The target was a peptidase C58 YopT-type domain-containing protein from Actinomycetota, possibly a single domain of it.

Target sequence: MASFDPARDGFGFRNPVGEVPRRTGPKMLFRPLDSFLYGNGLCFGMAAAALHSFEAGLARTPVHDLPPTPELLEFLRGYHARQLRPRVVLAAVLDWIASGGGKAGGLLARIRLPGDGDPHILNFGPAANRRFFRCLHRAHAVVPHRVDRAGGEVRLYVYDPNHPGDRGRFVSFRDGGFSYAGFRSGEGWGITPLPLSAVTG

Starting nanobody, numbered sequentially along the chain: EVQLVESGGGLVQPGGSLRLSCVGSGRISSMNLLGWYRQAPGQEPEFLARISRSWDIYYADSVKGRFTISRDLAKSTVYLQMDYLKPEDTAVYYCNALRFKTMYSAWGQGTQVTVSS

All structures and effects on binding were computed rather than measured, and reflect how a structure prediction model judged each interface.

The first mutant carried F100L in CDR3, where Phe100 of the starting nanobody lay against Glu71, Leu72 and Phe75 on a target helix. It was predicted to bind more tightly and became the parent. Leu100 kept the contacts with Leu72 and Phe75 but left Glu71, suggesting that a smaller aliphatic side chain sufficed for this hydrophobic patch. Elsewhere, binder Asn32 shifted its packing from target Glu71 to Phe75, binder Lys101 also reached Phe75, and framework Tyr37 gained a hydrogen bond to target Asp65. Binder Met103 lost its contact with target Phe11 and its backbone hydrogen bond to Ser53.

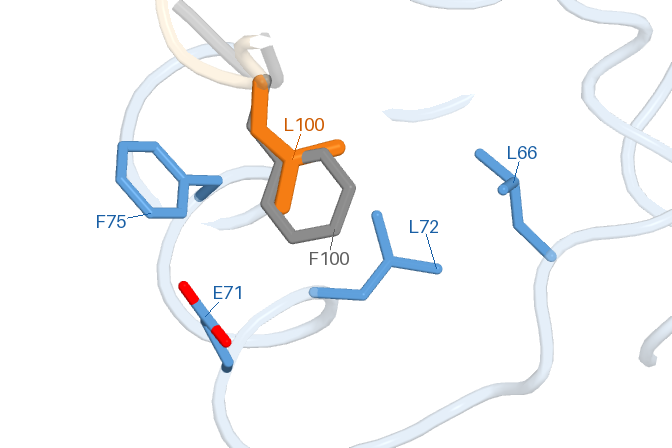
F100L beside target Leu66, Glu71, Leu72 and Phe75, with the old side chain in gray, the new one in orange and target residues in blue. In every panel, a dashed line is a polar contact in that particular model; the description keeps to bonds found in a majority of the models.

K101P+S105R altered two CDR3 residues. Lys101 had touched target Phe75 and made backbone hydrogen bonds to Tyr79 and Arg82, while Ser105 had rested against target Arg60 and hydrogen-bonded to both the backbone and side chain of Thr61. The mutant came out far behind the parent in the prediction and could not be placed reliably on the target. Proline restricts the backbone and removes its amide hydrogen, and arginine lacks serine's short hydroxyl, so either mutation could have been responsible.

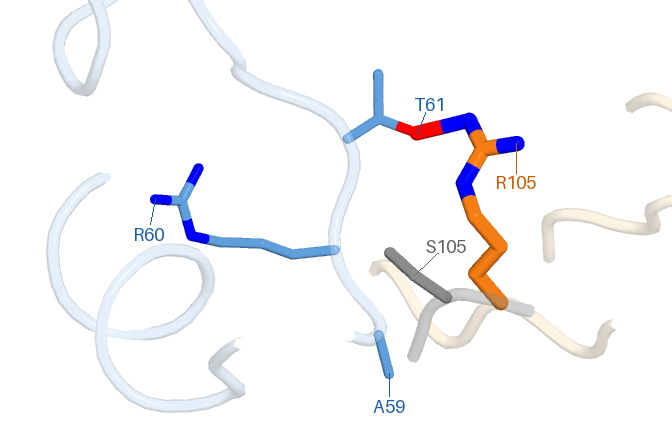
S105R beside target Ala59, Arg60 and Thr61.

R50H+S105Y combined another replacement of that serine with one in CDR2, where Arg50 had hydrogen-bonded to the backbone of target Asp65 and contacted Leu66. Much weaker binding was predicted, with no dependable model of the complex. Histidine may have been too short to reach the Asp65 backbone, or tyrosine too bulky to sit beside Thr61.

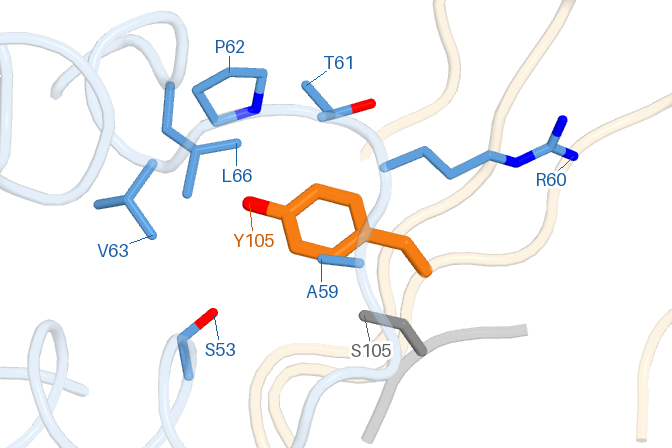
S105Y with target Ser53, the Ala59 to Val63 stretch and Leu66.

In M103F, phenylalanine replaced the CDR3 methionine that lay against target His52, Ser53 and Tyr79. This was predicted to destabilize the complex greatly, and the binding mode became uncertain. The rigid ring may have fitted poorly where methionine could flex, although no reliable contacts were available to check this.

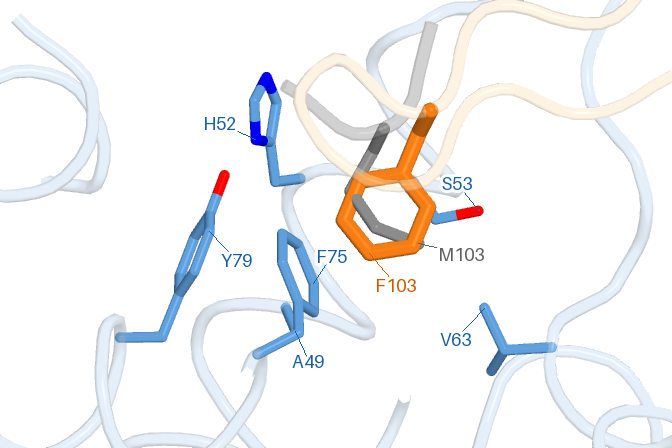
M103F among target Ala49, His52, Ser53, Val63, Phe75 and Tyr79.

A97V+S105R changed two CDR3 residues near target Thr61, which Ala97 only grazed and Ser105 held through hydrogen bonds. The prediction put the mutant far behind the parent. No trustworthy arrangement emerged, possibly because the larger side chains crowded the target loop, but their effects could not be separated.

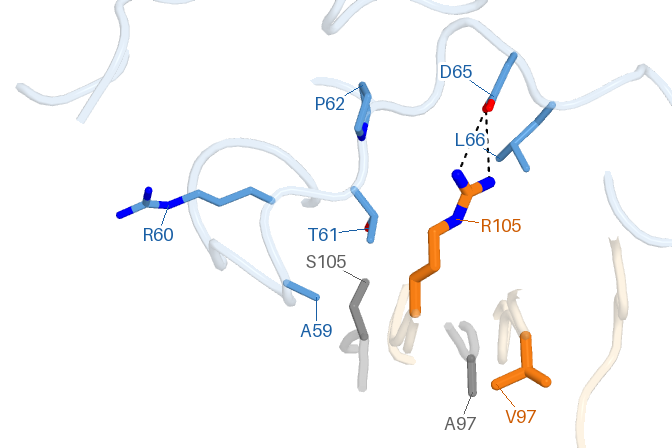
A97V+S105R near target Ala59 to Pro62, Asp65 and Leu66.

S105H changed only the binder serine that met target Arg60 and Thr61. The mutant was predicted to bind much more weakly, and its position on the target was unresolved. A mutation at this site was thus enough to disrupt the modelled interface, probably because an imidazole ring could not reproduce the close hydrogen bonding of a small hydroxyl.

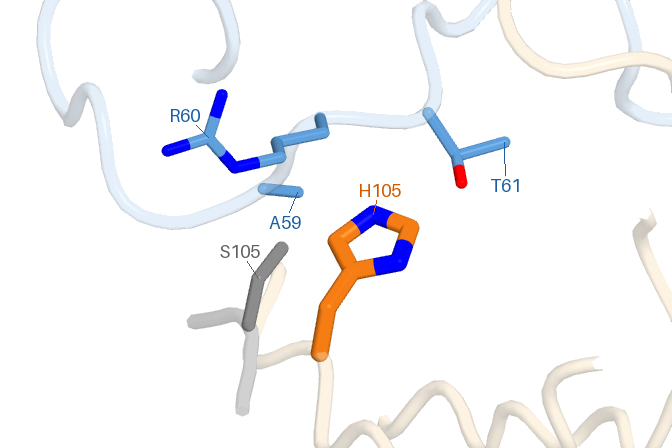
S105H beside target Ala59, Arg60 and Thr61.

S105L put an aliphatic side chain in place of the same hydrogen-bonding serine. It came out far behind in the prediction, again without a reliable complex. Leucine adds bulk and has no polar group to offer target Thr61, consistent with a site suited to a small polar residue.

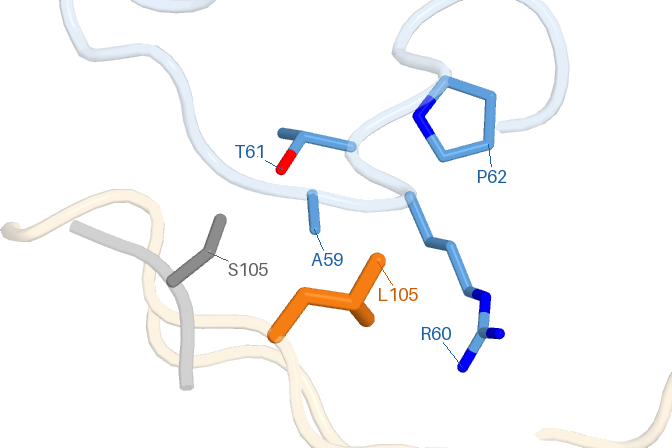
S105L beside target Ala59, Arg60, Thr61 and Pro62.

L33I+N96P replaced Leu33 in CDR1, which had marginal contact with target Leu66, and Asn96 in CDR3, which hydrogen-bonded to target Thr61. The pair was predicted to destabilize the complex severely, leaving no well-defined orientation. Proline seemed the likelier cause, since it removed the side-chain amide and could distort the base of CDR3, but isoleucine may also have contributed.

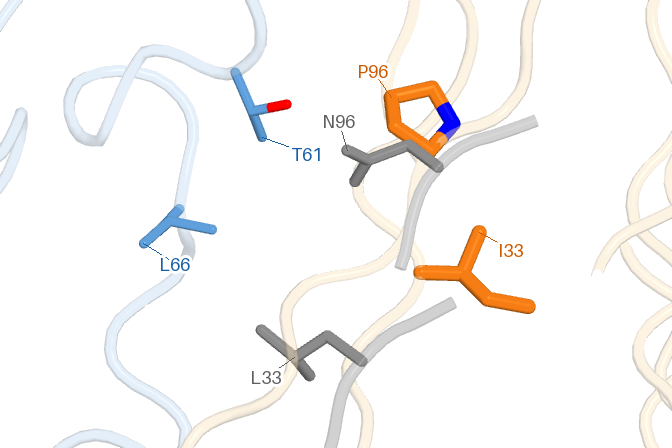
L33I+N96P with target Thr61 and Leu66.

In L98W+M103I, both mutations fell in CDR3. Leu98 had lain against target Thr61 and Leu66, and Met103 against target His52, Ser53 and Tyr79. Predicted binding was far weaker than for the parent, and new contacts could not be assigned. Tryptophan may have overfilled the space at position 98, or the β-branched isoleucine may have lacked the reach needed at 103.

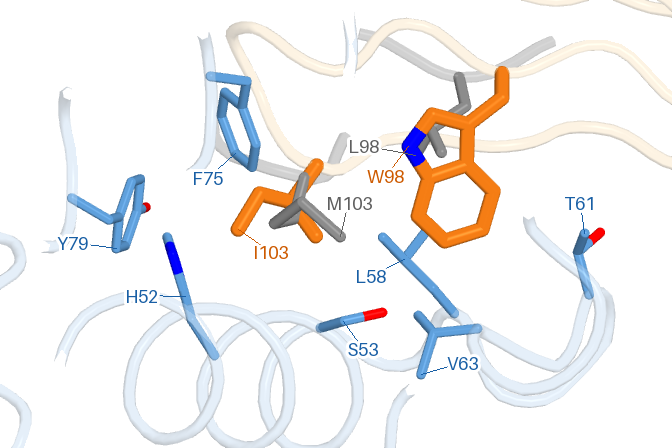
L98W+M103I among target His52, Ser53, Leu58, Thr61, Val63, Phe75 and Tyr79.

N96T exchanged the binder amide that hydrogen-bonded to target Thr61 for a hydroxyl side chain. The mutant fell far behind in the prediction and had no credible placement. Polarity alone appeared insufficient, perhaps because the shorter, branched threonine could not match the geometry of asparagine.

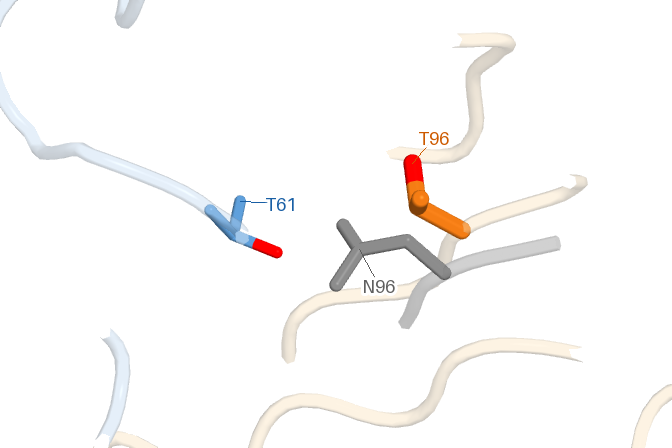
N96T beside target Thr61.

L33F+M103W introduced two aromatic residues, one where binder Leu33 had brushed target Leu66 and one where binder Met103 had met target His52, Ser53 and Tyr79. The mutant was predicted to bind much more tightly and became the parent, retaining F100L. Phe33 lay against target Leu66 and Thr69. Trp103 contacted target Ala49, His52, Ser53, Val63 and Phe75 and hydrogen-bonded to Tyr79. Binder Asn32 moved from target Phe75 back to Glu71, and binder Lys101 lost its Phe75 contact and its backbone hydrogen bond to Tyr79.

The indole probably filled a pocket between the target helices while supplying a hydrogen bond donor, which phenylalanine in M103F had lacked. However, Phe33 also added packing and neither mutation was examined alone, so the gain could be assigned only to the pair.

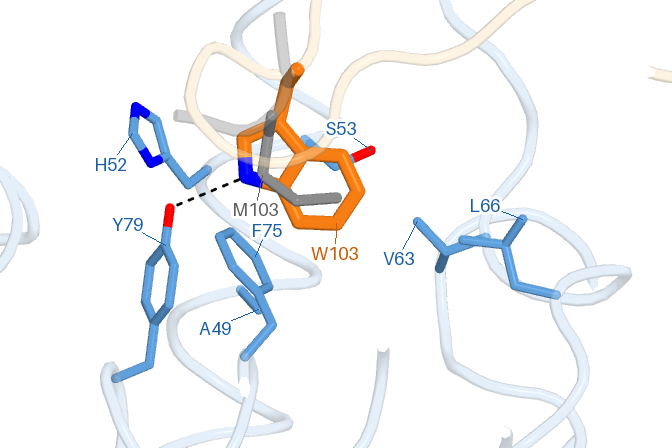
M103W among target Ala49, His52, Ser53, Val63, Leu66, Phe75 and Tyr79.

N96Y placed an aromatic ring where Asn96 of the new parent still hydrogen-bonded to target Thr61. A large destabilization of the complex was predicted. Tyr96 touched Thr61 without the hydrogen bond, and binder Leu98 lost contact with that threonine. Binder Ser105 also lost its contact with target Arg60 and its bond to the Thr61 backbone. New contacts from binder Arg50, Trp103 and Trp107 to target Pro67, Leu58 and Arg60, respectively, did not compensate. The ring probably displaced the target loop from its polar partners.

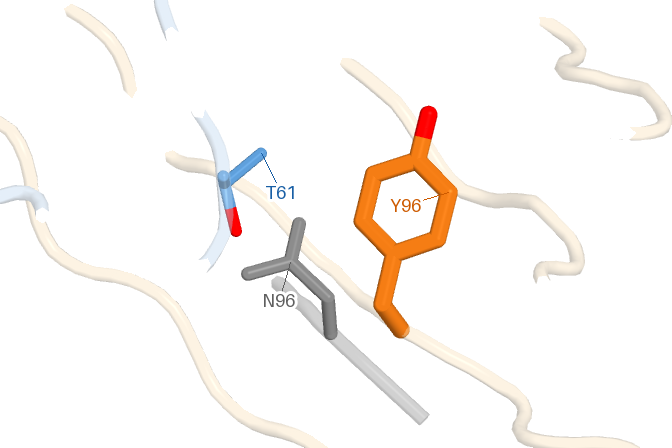
N96Y beside target Thr61.

T102N changed a CDR3 threonine that had no persistent contact with the target in the parent. The mutant came out ahead in the prediction and was carried forward as the parent. Asn102 likewise made no lasting contact, although neighboring Trp103 now reached target Phe11. The contacts offered no direct explanation, but asparagine may have favored a loop shape that seated the indole better.

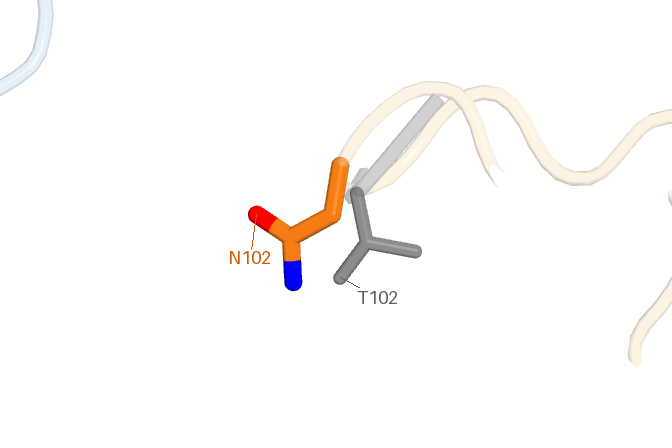
T102N, with no target residue close enough to be drawn.

F33Y+S105G added a hydroxyl at one binder site and removed one at another. In this parent, Phe33 lay against target Leu66, Pro67 and Thr69, and Ser105 kept its interactions with target Arg60 and Thr61. The mutant was predicted to bind more weakly. Tyr33 traded the packing for a hydrogen bond to Thr69, while Gly105 only skimmed target Ala59 and Thr61, and binder Asn96 gained packing against Thr61. The lost ring contacts, the lost serine hydrogen bonds, or both could have accounted for the decline.

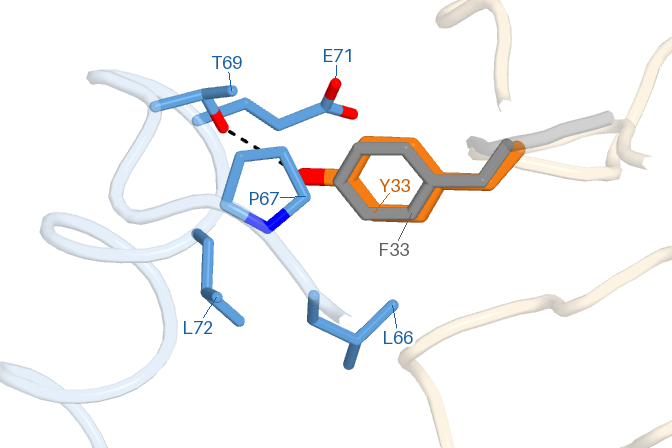
F33Y near target Leu66, Pro67, Thr69, Glu71 and Leu72.

Y58I replaced the CDR2 tyrosine that rested on target Pro67. It came out behind the parent in the prediction. Ile58 still touched Pro67, but binder Phe33 lost contact with target Thr69, as did binder Trp103 with target Phe11. Aromatic rings often stack well on proline, so the tyrosine may have helped hold the nanobody in position.

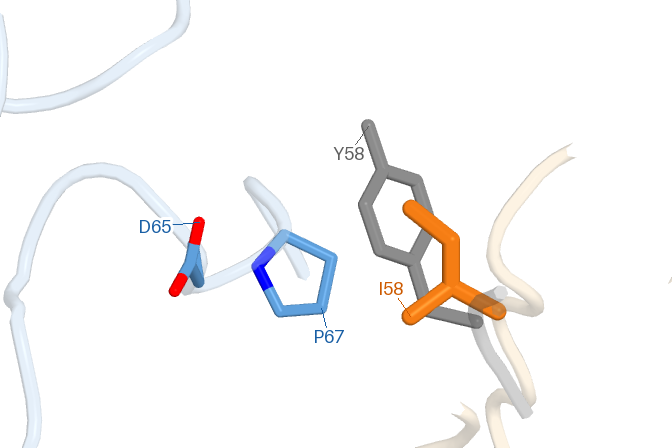
Y58I beside target Asp65 and Pro67.

A97N introduced a larger, polar side chain at the CDR3 alanine that lightly touched target Thr61. Much weaker binding was predicted. Asn97 was similarly peripheral, while binder Tyr37 gained a hydrogen bond to target Asp65 and binder Trp103 lost target Phe11. These small changes did not explain the size of the effect, which may have reflected crowding at the base of CDR3.

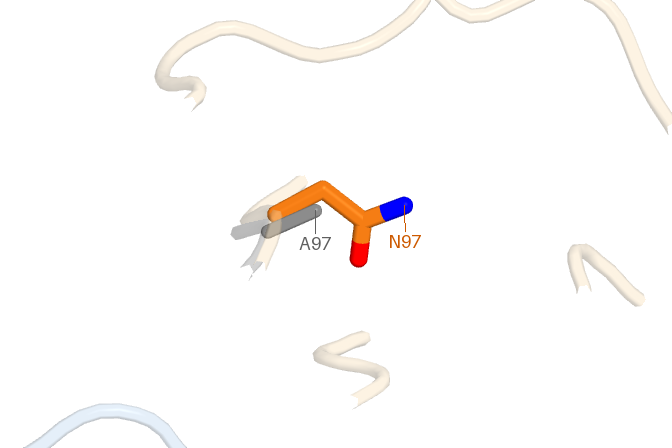
A97N, with no target residue near enough to be shown.

The best design overall carried L33F+F100L+T102N+M103W. It was predicted to bind much more tightly than the starting nanobody, and its interface was modelled with confidence.

Final sequence: EVQLVESGGGLVQPGGSLRLSCVGSGRISSMNFLGWYRQAPGQEPEFLARISRSWDIYYADSVKGRFTISRDLAKSTVYLQMDYLKPEDTAVYYCNALRLKNWYSAWGQGTQVTVSS

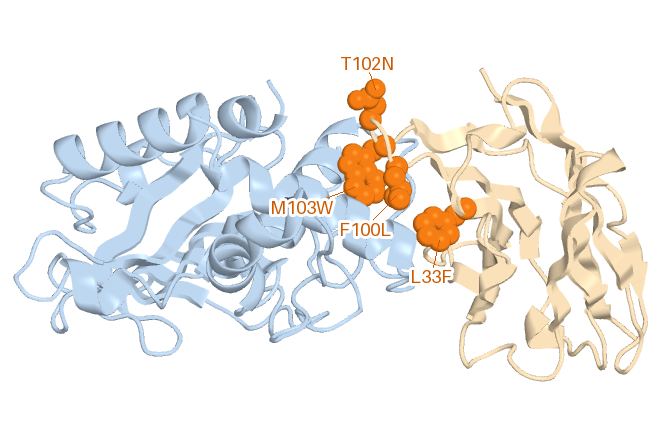
The final complex, with the target in pale blue, the binder in pale orange and the side chains that differ from the start as orange spheres.

Against the target helices, the predictions favored hydrophobic side chains of particular shapes. Leucine at binder position 100 covered target Leu72 and Phe75, and tryptophan at 103 occupied the site lined by target Phe11, Ala49, His52, Ser53, Val63 and Phe75 while hydrogen-bonding to Tyr79. The tryptophan was favored jointly with phenylalanine at 33, which covered target Leu66, Pro67 and Thr69. Tyrosine was preferred to isoleucine at 58, against target Pro67, and asparagine to threonine at 102, apparently through an indirect effect. The best design also kept binder Asn32 and Arg53 paired with target Glu71, binder Arg50 bonded to the target Asp65 backbone, and binder Leu98 against target Thr61 and Leu66.

Around target Thr61, the predictions favored keeping compact binder residues: Asn96 and Ser105 for their hydrogen bonds, with Ala97 nearby. The changes to avoid were larger side chains at 97 or 105, replacement of Asn96, and phenylalanine at 103. Histidine at 50, tryptophan at 98, proline at 101, isoleucine at 33 or 103, tyrosine at 33 and glycine at 105 appeared only in unfavorable pairs, so their individual effects remained uncertain.